Side-chain changes at the interface between a minibinder and a bacterial lysozyme

The surface covered by the binder lay on a lysozyme from Gammaproteobacteria and ran from a region of short strands and loops across to a group of helices. The binder was a 65-residue miniprotein of three helices. All structures were computed, and every outcome was a prediction drawn from a modelled interface, not a measurement.

Target sequence: MQISEKGLKKLKIYEGCSLTAYLCPARVWTIGYGHTRGVKPGDAITDEQATQFLLEDLAPVYLTIESNVKVPLTQGQFDALCSFIFNCGAGAFVRSTLLKKLNACDYKGAANEFMRWNQAGGRILPGLDARRASERTMFLS

Starting binder: SKEEILKDAREPYAEIEKGPPMKFTYLTLFAAILQKARKEIKSPEIEFIYKEVNKLMDERMAKAQ

Co-folded model of the target and the binder:
Amino acid sequence: MQISEKGLKKLKIYEGCSLTAYLCPARVWTIGYGHTRGVKPGDAITDEQATQFLLEDLAPVYLTIESNVKVPLTQGQFDALCSFIFNCGAGAFVRSTLLKKLNACDYKGAANEFMRWNQAGGRILPGLDARRASERTMFLS
Amino acid sequence: SKEEILKDAREPYAEIEKGPPMKFTYLTLFAAILQKARKEIKSPEIEFIYKEVNKLMDERMAKAQ
Repeated sequence: MQISEKGLKKLKIYEGCSLTAYLCPARVWTIGYGHTRGVKPGDAITDEQATQFLLEDLAPVYLTIESNVKVPLTQGQFDALCSFIFNCGAGAFVRSTLLKKLNACDYKGAANEFMRWNQAGGRILPGLDARRASERTMFLS
Repeated sequence: SKEEILKDAREPYAEIEKGPPMKFTYLTLFAAILQKARKEIKSPEIEFIYKEVNKLMDERMAKAQ
């Protein structure tokens, strides 16, 4: 299963796109929608290359979902999980109560778990809360 | 140290000021770094940067509506 065109469009908006390399807060060279492997200072890419990198970087996300989710997913549910894992990481997802509830066929309970992932540094961030709400809506769609 | 804390706030913000949209995950990471810094030292500069990063996240999500 792979992200839908609608889900990919949403993810692109959430992440933003840089066509030139920049240094992330952890001092890793980054380009496109967050691609890091092989990126050097001064690199520049096209929109098409940025999209291709994003699709490549989603492959491990798909593997994480396929390896850990034991219940059927709708396209909207799959897309929401892709966006969540891309932001929060595979480790966070694998350990989450969201995954536990999902694998117990508690789809509504899993949907509500998105809203618990709205903090950074011990504070609720309104932008992160808004992203989680958007992902929950996608999951329920 | 205070010097390291200020450096860890200033350097990523300088990248943001250059203009390329930073990955949302890096904005959340930076917000966490800044929130820790705000607990350790009192700095108007760190408060300003923290508010700017949150503003960028809010603006990104407004575009997604």

Each trial introduced mutations into the running best, initially the starting binder. Residues belong to the binder unless assigned to the target.

Trial 1 changed F to H at position 24 and T to S at position 28, in the second helix. F24 had rested against target E15, L128 and R131, and T28 against target L128. The pair was expected to hurt greatly. The variant could not be placed reliably, perhaps because both mutations withdrew nonpolar surface from the same leucine.

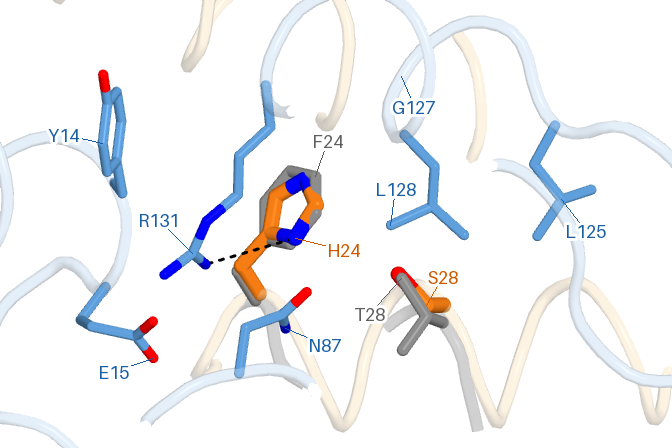
F to H at position 24 and T to S at position 28 near target E15, L128 and R131, with old side chains gray, new ones orange and target residues blue. Dashes in these pictures mark polar contacts in a single prediction; only those that persist from model to model count as bonds in the text.

Trial 2 changed E to K at position 3, Y to F at position 26 and D to N at position 58, one in each helix. E3 had no lasting contact, Y26 touched target Y22, C24 and P25 and hydrogen-bonded to target T30, and D58 bonded to the backbone of target G127. The modelled interaction got stronger, and this variant became the running best. K3 stayed clear of the target, N58 kept the backbone bond, and F26 lay against target C24, P25 and T30. The tyrosine hydroxyl thus seemed dispensable, although no single mutation could be credited.

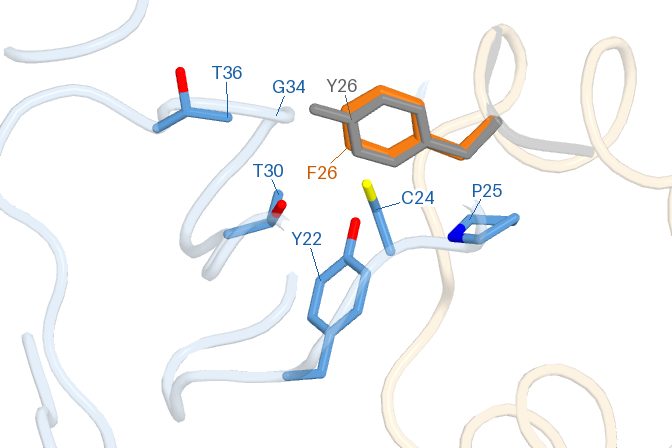
Y to F at position 26 among target Y22, C24, P25 and T30.

In trial 3, the third helix received N to H at position 58 and A to G at position 64. N58 had bonded to target G127, while A64 lay against target I13 and Y14. The modelled interaction weakened. H58 touched target P126 and G127 without the hydrogen bond, and G64 only grazed the alanine's two neighbours. Glycine may also have loosened the end of the helix.

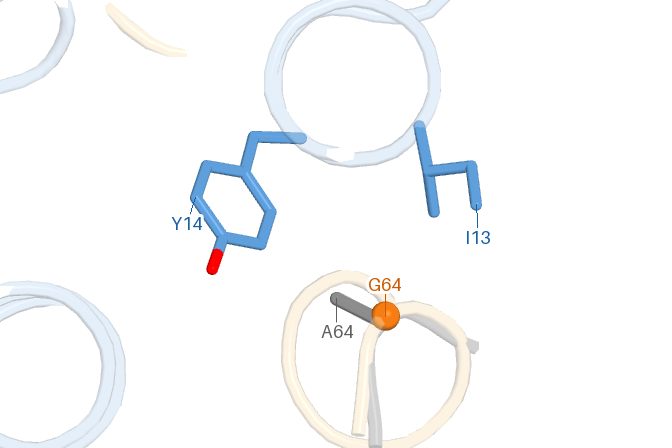
A to G at position 64 beside target I13 and Y14.

Trial 4 combined F to Y at position 26 with R to H at position 60. F26 had contacted target C24, P25 and T30, and R60, in the third helix, had hydrogen-bonded to the target backbone at Y14 and E15. A much weaker modelled interaction resulted. Y26 did not recover its bond to target T30, and H60 bonded to the backbone of target I13 and Y14. Histidine was possibly too short to stand in for arginine.

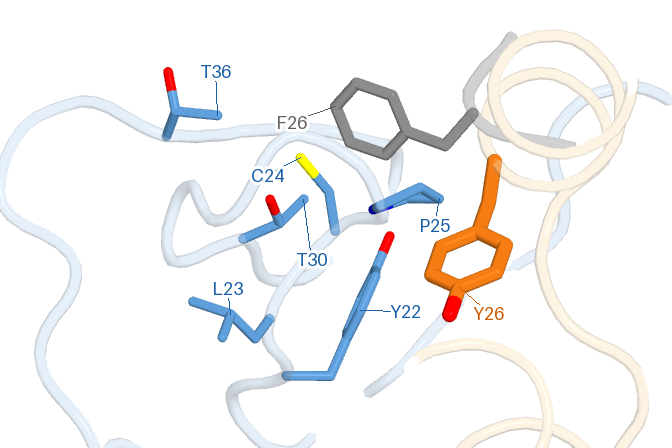
F to Y at position 26 near target Y22, C24, P25 and T30.

Trial 5 changed D to N at position 8 and E to N at position 11. Both acids, in the first helix, had formed salt bridges with target R27. The mutations were expected to hurt severely, and no dependable arrangement of the complex emerged. Neutral amides cannot form salt bridges, so the loss of charge pairing was a likely cause.

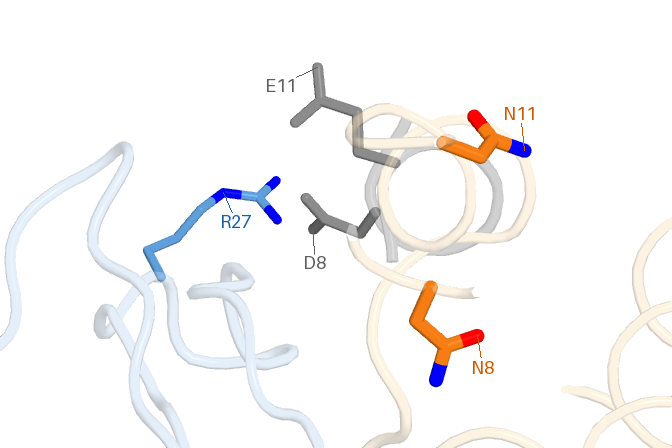
D to N at position 8 and E to N at position 11 near target R27, overlaid on the earlier design's pose.

Trial 6 introduced P to E at position 12, F to R at position 24 and F to R at position 26. P12, in the first helix, and F26 had both touched target P25, and F24 had met target E15, L128 and R131. The modelled interaction became far weaker, leaving the binder's position uncertain. Burying charges where nonpolar rings had been was probably costly.

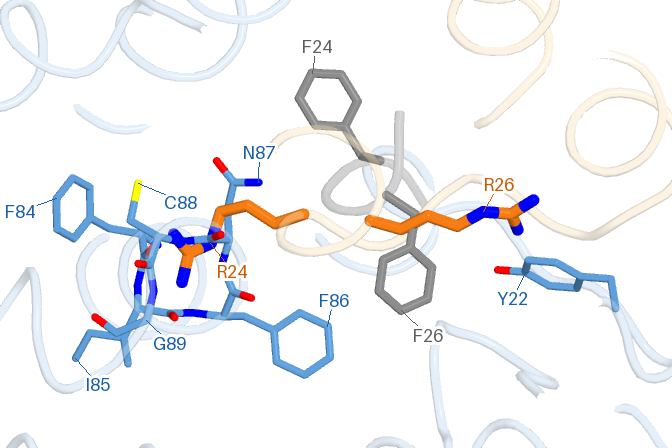
F to R at positions 24 and 26, overlaid on the earlier design's pose, near target Y22, F86 and N87.

Trial 7 changed F to N at position 26 and L to K at position 29, where both second-helix residues had leaned on target P25. This was expected to hurt. N26 retained the proline contact but lost target C24 and T30, and K29 found no stable partner. The patch appeared to prefer hydrophobic cover.

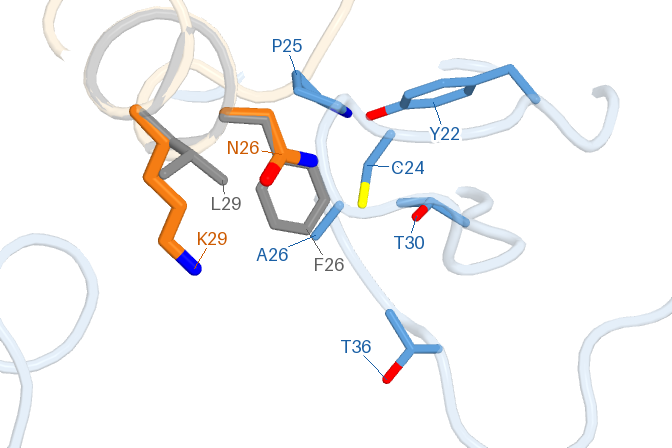
F to N at position 26 and L to K at position 29 around target C24, P25 and T30.

Trial 8 altered the third helix with N to Y at position 54 and R to M at position 60. N54 had brushed target L125 and P126, and R60 had bonded to target Y14 and E15. The modelled interaction weakened sharply. Y54 settled against target L125, but M60 scarcely reached target Y14. Methionine's side chain cannot donate hydrogen bonds, which plausibly contributed.

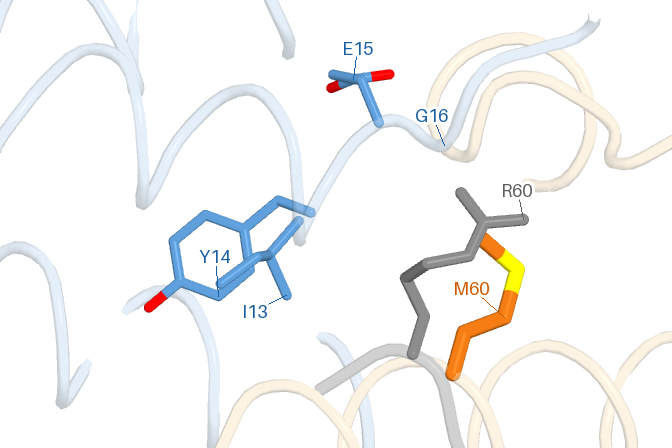
R to M at position 60 beside target I13, Y14, E15 and G16.

In trial 9, the mutations were F to E at position 26, T to D at position 28 and A to S at position 32. These second-helix residues had covered the target's P25 patch, L128 and A120, respectively. The set was expected to hurt badly. No trustworthy complex was obtained, possibly because carboxylates give up water for little return against nonpolar surfaces.

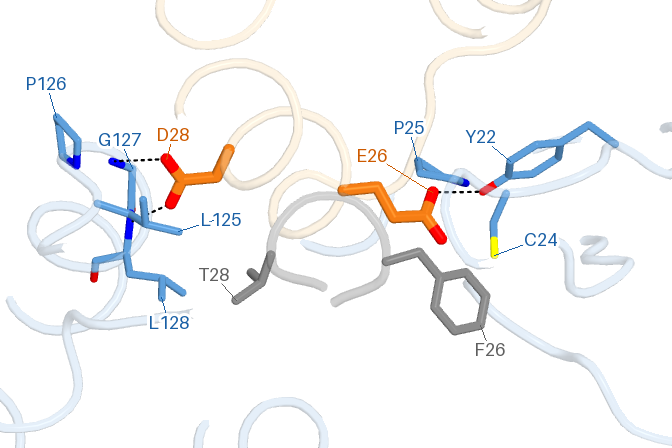
F to E at position 26 and T to D at position 28 with target C24, P25, L125 and L128.

Trial 10 changed E to F at position 15, N to K at position 54 and A to L at position 64. Binder E15, in the first helix, had bonded to the backbone of target L23. N54 had skimmed target L125 and P126, and the A64 backbone had bonded to target K10. The modelled interaction got much weaker. F15 met target Y22, L23 and W29, K54 met target L125, and L64 met target I13 and Y14, but both hydrogen bonds vanished. The added packing apparently did not compensate.

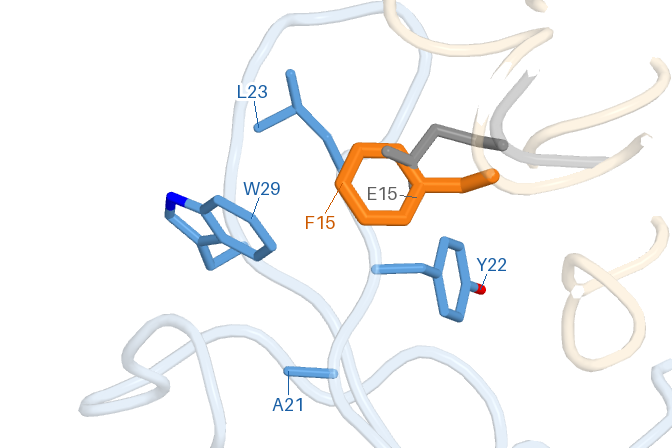
E to F at position 15 near target Y22, L23 and W29.

Trial 11 paired A to K at position 32 with N to H at position 54. A32 had sat against target A120, and N54 at the edge of target L125 and P126. Together they were expected to hurt greatly. H54 contacted target L125, while K32 only brushed target A120 and G121. A long, charged side chain may have fitted poorly where a methyl group had sufficed.

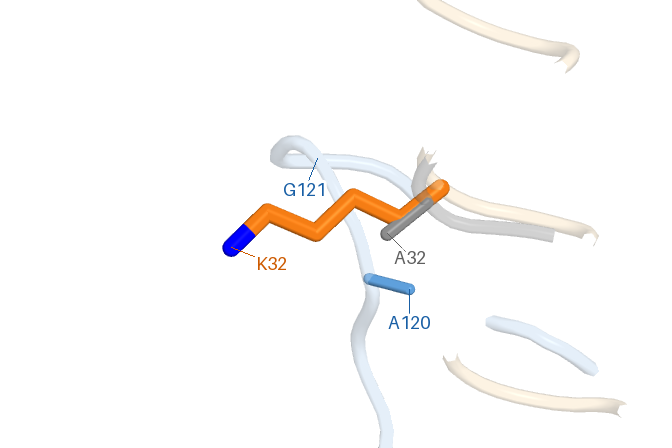
A to K at position 32 beside target A120 and G121.

Trial 12 changed T to W at position 25 and R to W at position 60. T25, early in the second helix, had hydrogen-bonded to target N87, and R60 to target Y14 and E15. The modelled interaction was far weaker, with no reliable placement of the binder. The bulky indole rings may have crowded the interface while removing those polar links.

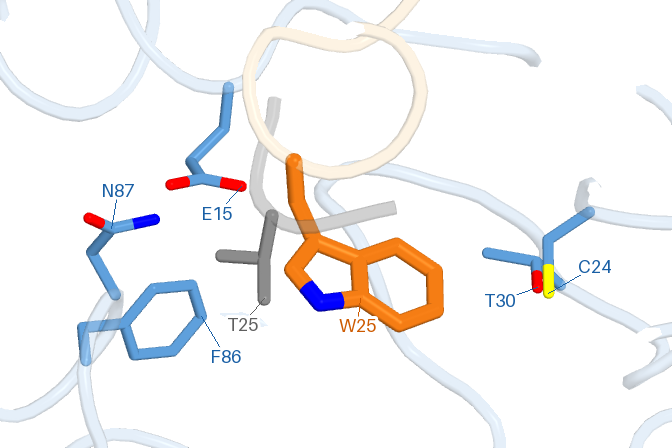
T to W at position 25 near target E15, F86 and N87.

Trial 13 made I to S at position 33 and R to E at position 60. I33, in the second helix, had lightly touched target P25, and R60 had bonded to target Y14 and E15. The combination was expected to hurt severely. S33 had no lasting contact, and E60 merely grazed target I13 and Y14. A carboxylate cannot donate hydrogen bonds to backbone carbonyls, which probably explained part of the loss.

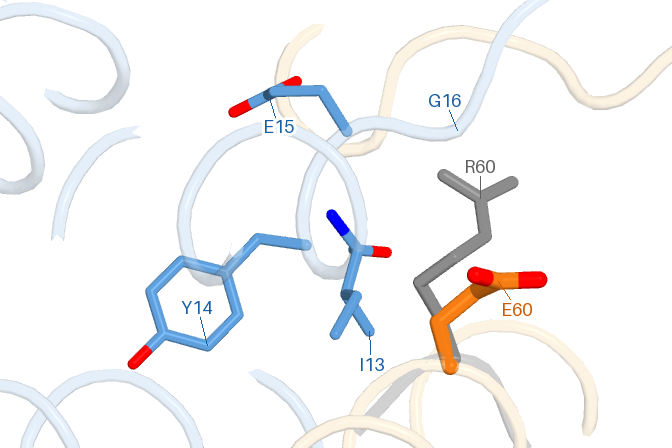
R to E at position 60 beside target I13, Y14, E15 and G16.

Trial 14 changed K to R at position 23, in the loop before the second helix, and F to G at position 30, within that helix. K23 had lain against target E15, G34 and F86, and F30 against target P25. The modelled interaction weakened greatly. R23 gained a salt bridge to target E15 and a bond to the backbone of target F86, but G30 lost the proline and binder E15 lost target L23. The missing ring, a less stable helix or arginine's bulk could have outweighed the new bonds.

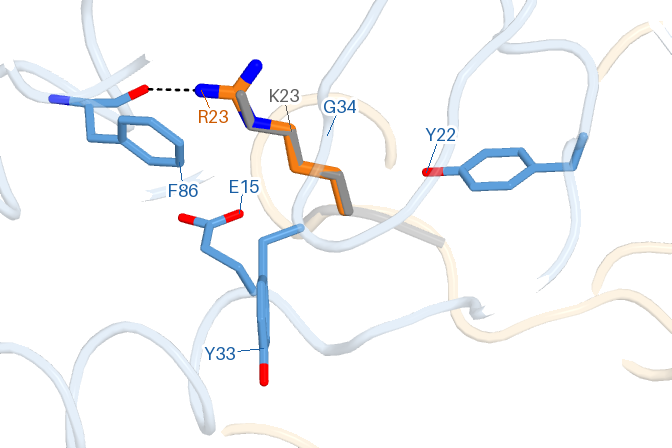
K to R at position 23 among target E15, Y22, G34 and F86.

Trial 15 combined N to K at position 54 with M to Y at position 61. N54 had only skirted target L125 and P126, whereas M61, in the same helix, nestled among target Y14, G127, A130 and R131. These mutations were expected to hurt badly, and the geometry of the complex became uncertain. A rigid ring perhaps could not fit where flexible methionine had.

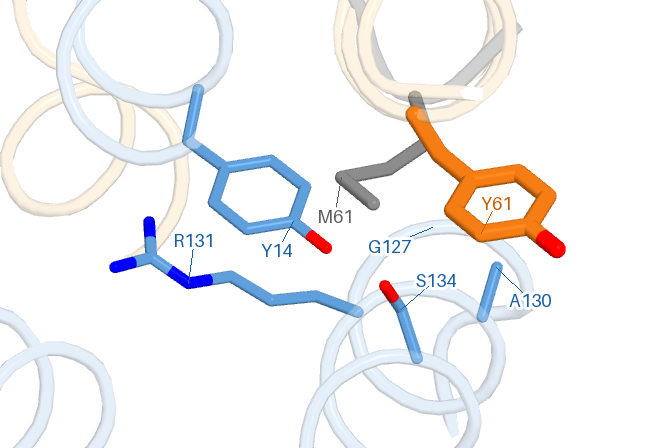
M to Y at position 61 among target Y14, G127, A130 and R131.

Trial 16 changed M to Y at position 22 and T to Q at position 25. M22, in the loop, had touched target Y22 and P25, and T25 had bonded to target N87. The modelled interaction got weaker. The new tyrosine added contact with target C24 and a bond to the backbone of target L23, but Q25 hardly reached target E15 and N87. Losing the threonine's bond, along with the salt bridge from D8 to target R27, may have outweighed those gains.

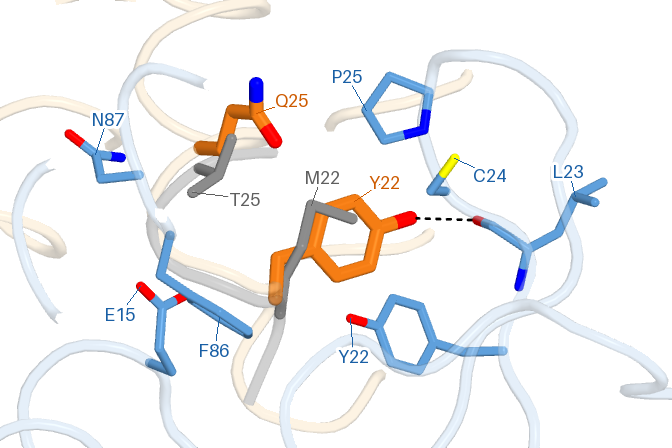
M to Y at position 22 and T to Q at position 25 near target E15, Y22, L23, P25 and N87.

Trial 17 changed K to S at position 23 and F to Y at position 30. K23 had contacted target E15, G34 and F86, and F30 had covered target P25. The modelled interaction got much stronger, and the variant became the running best. S23 kept only its backbone bond to target Y22, and Y30 stayed on the proline. Nearby, P20 reached target Y22, F24 reached target G127 and T25 bonded to target E15, although R60 lost its bond to target Y14. A smaller residue at position 23 may have let the loop settle, but the two mutations were not separated. The F24 and T25 gains had also appeared in variants predicted to be weaker, so they could not alone explain the result.

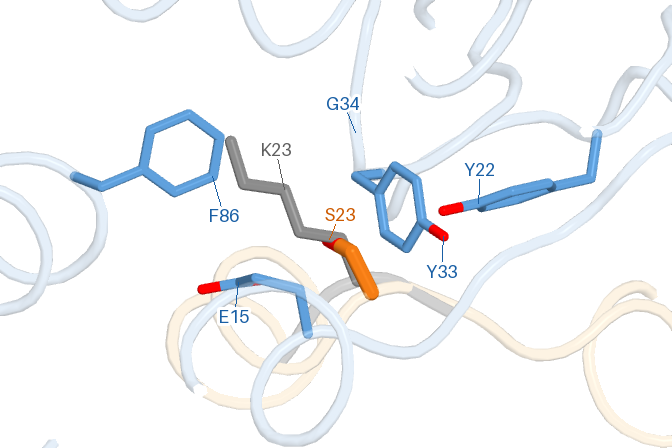
K to S at position 23 among target E15, Y22, G34 and F86.

The design from trial 17 was the best overall, with a modelled interaction far stronger than that of the starting binder. It carried K3, F26 and N58 from trial 2, together with S23 and Y30.

Final binder: SKKEILKDAREPYAEIEKGPPMSFTFLTLYAAILQKARKEIKSPEIEFIYKEVNKLMNERMAKAQ

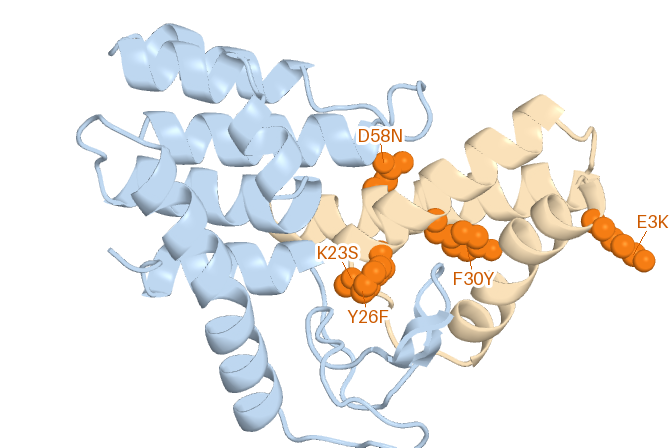
The final complex, with the target pale blue, the binder pale orange and side chains that differ from the start shown as orange spheres.

Because every trial combined mutations, preferences at single positions remained inferences. The predictions favored a largely nonpolar centre, with F24 and the methyl-bearing T28 against target L128, and F26, L29 and an aromatic residue at position 30 around target P25. Flexible M61 suited the space between target Y14 and R131. Around these, they favored acids at positions 8 and 11 facing target R27, a compact T25 bonding to target N87, and hydrogen bonds from binder E15, N58 and R60 to the target backbone. Small side chains were preferred elsewhere, serine at position 23 and alanine at positions 32 and 64. The predictions argued against charges on the nonpolar patches, glycine at helical contacts, replacement of R60, and larger residues at positions 25, 54 and 61, even where a variant offered new contacts.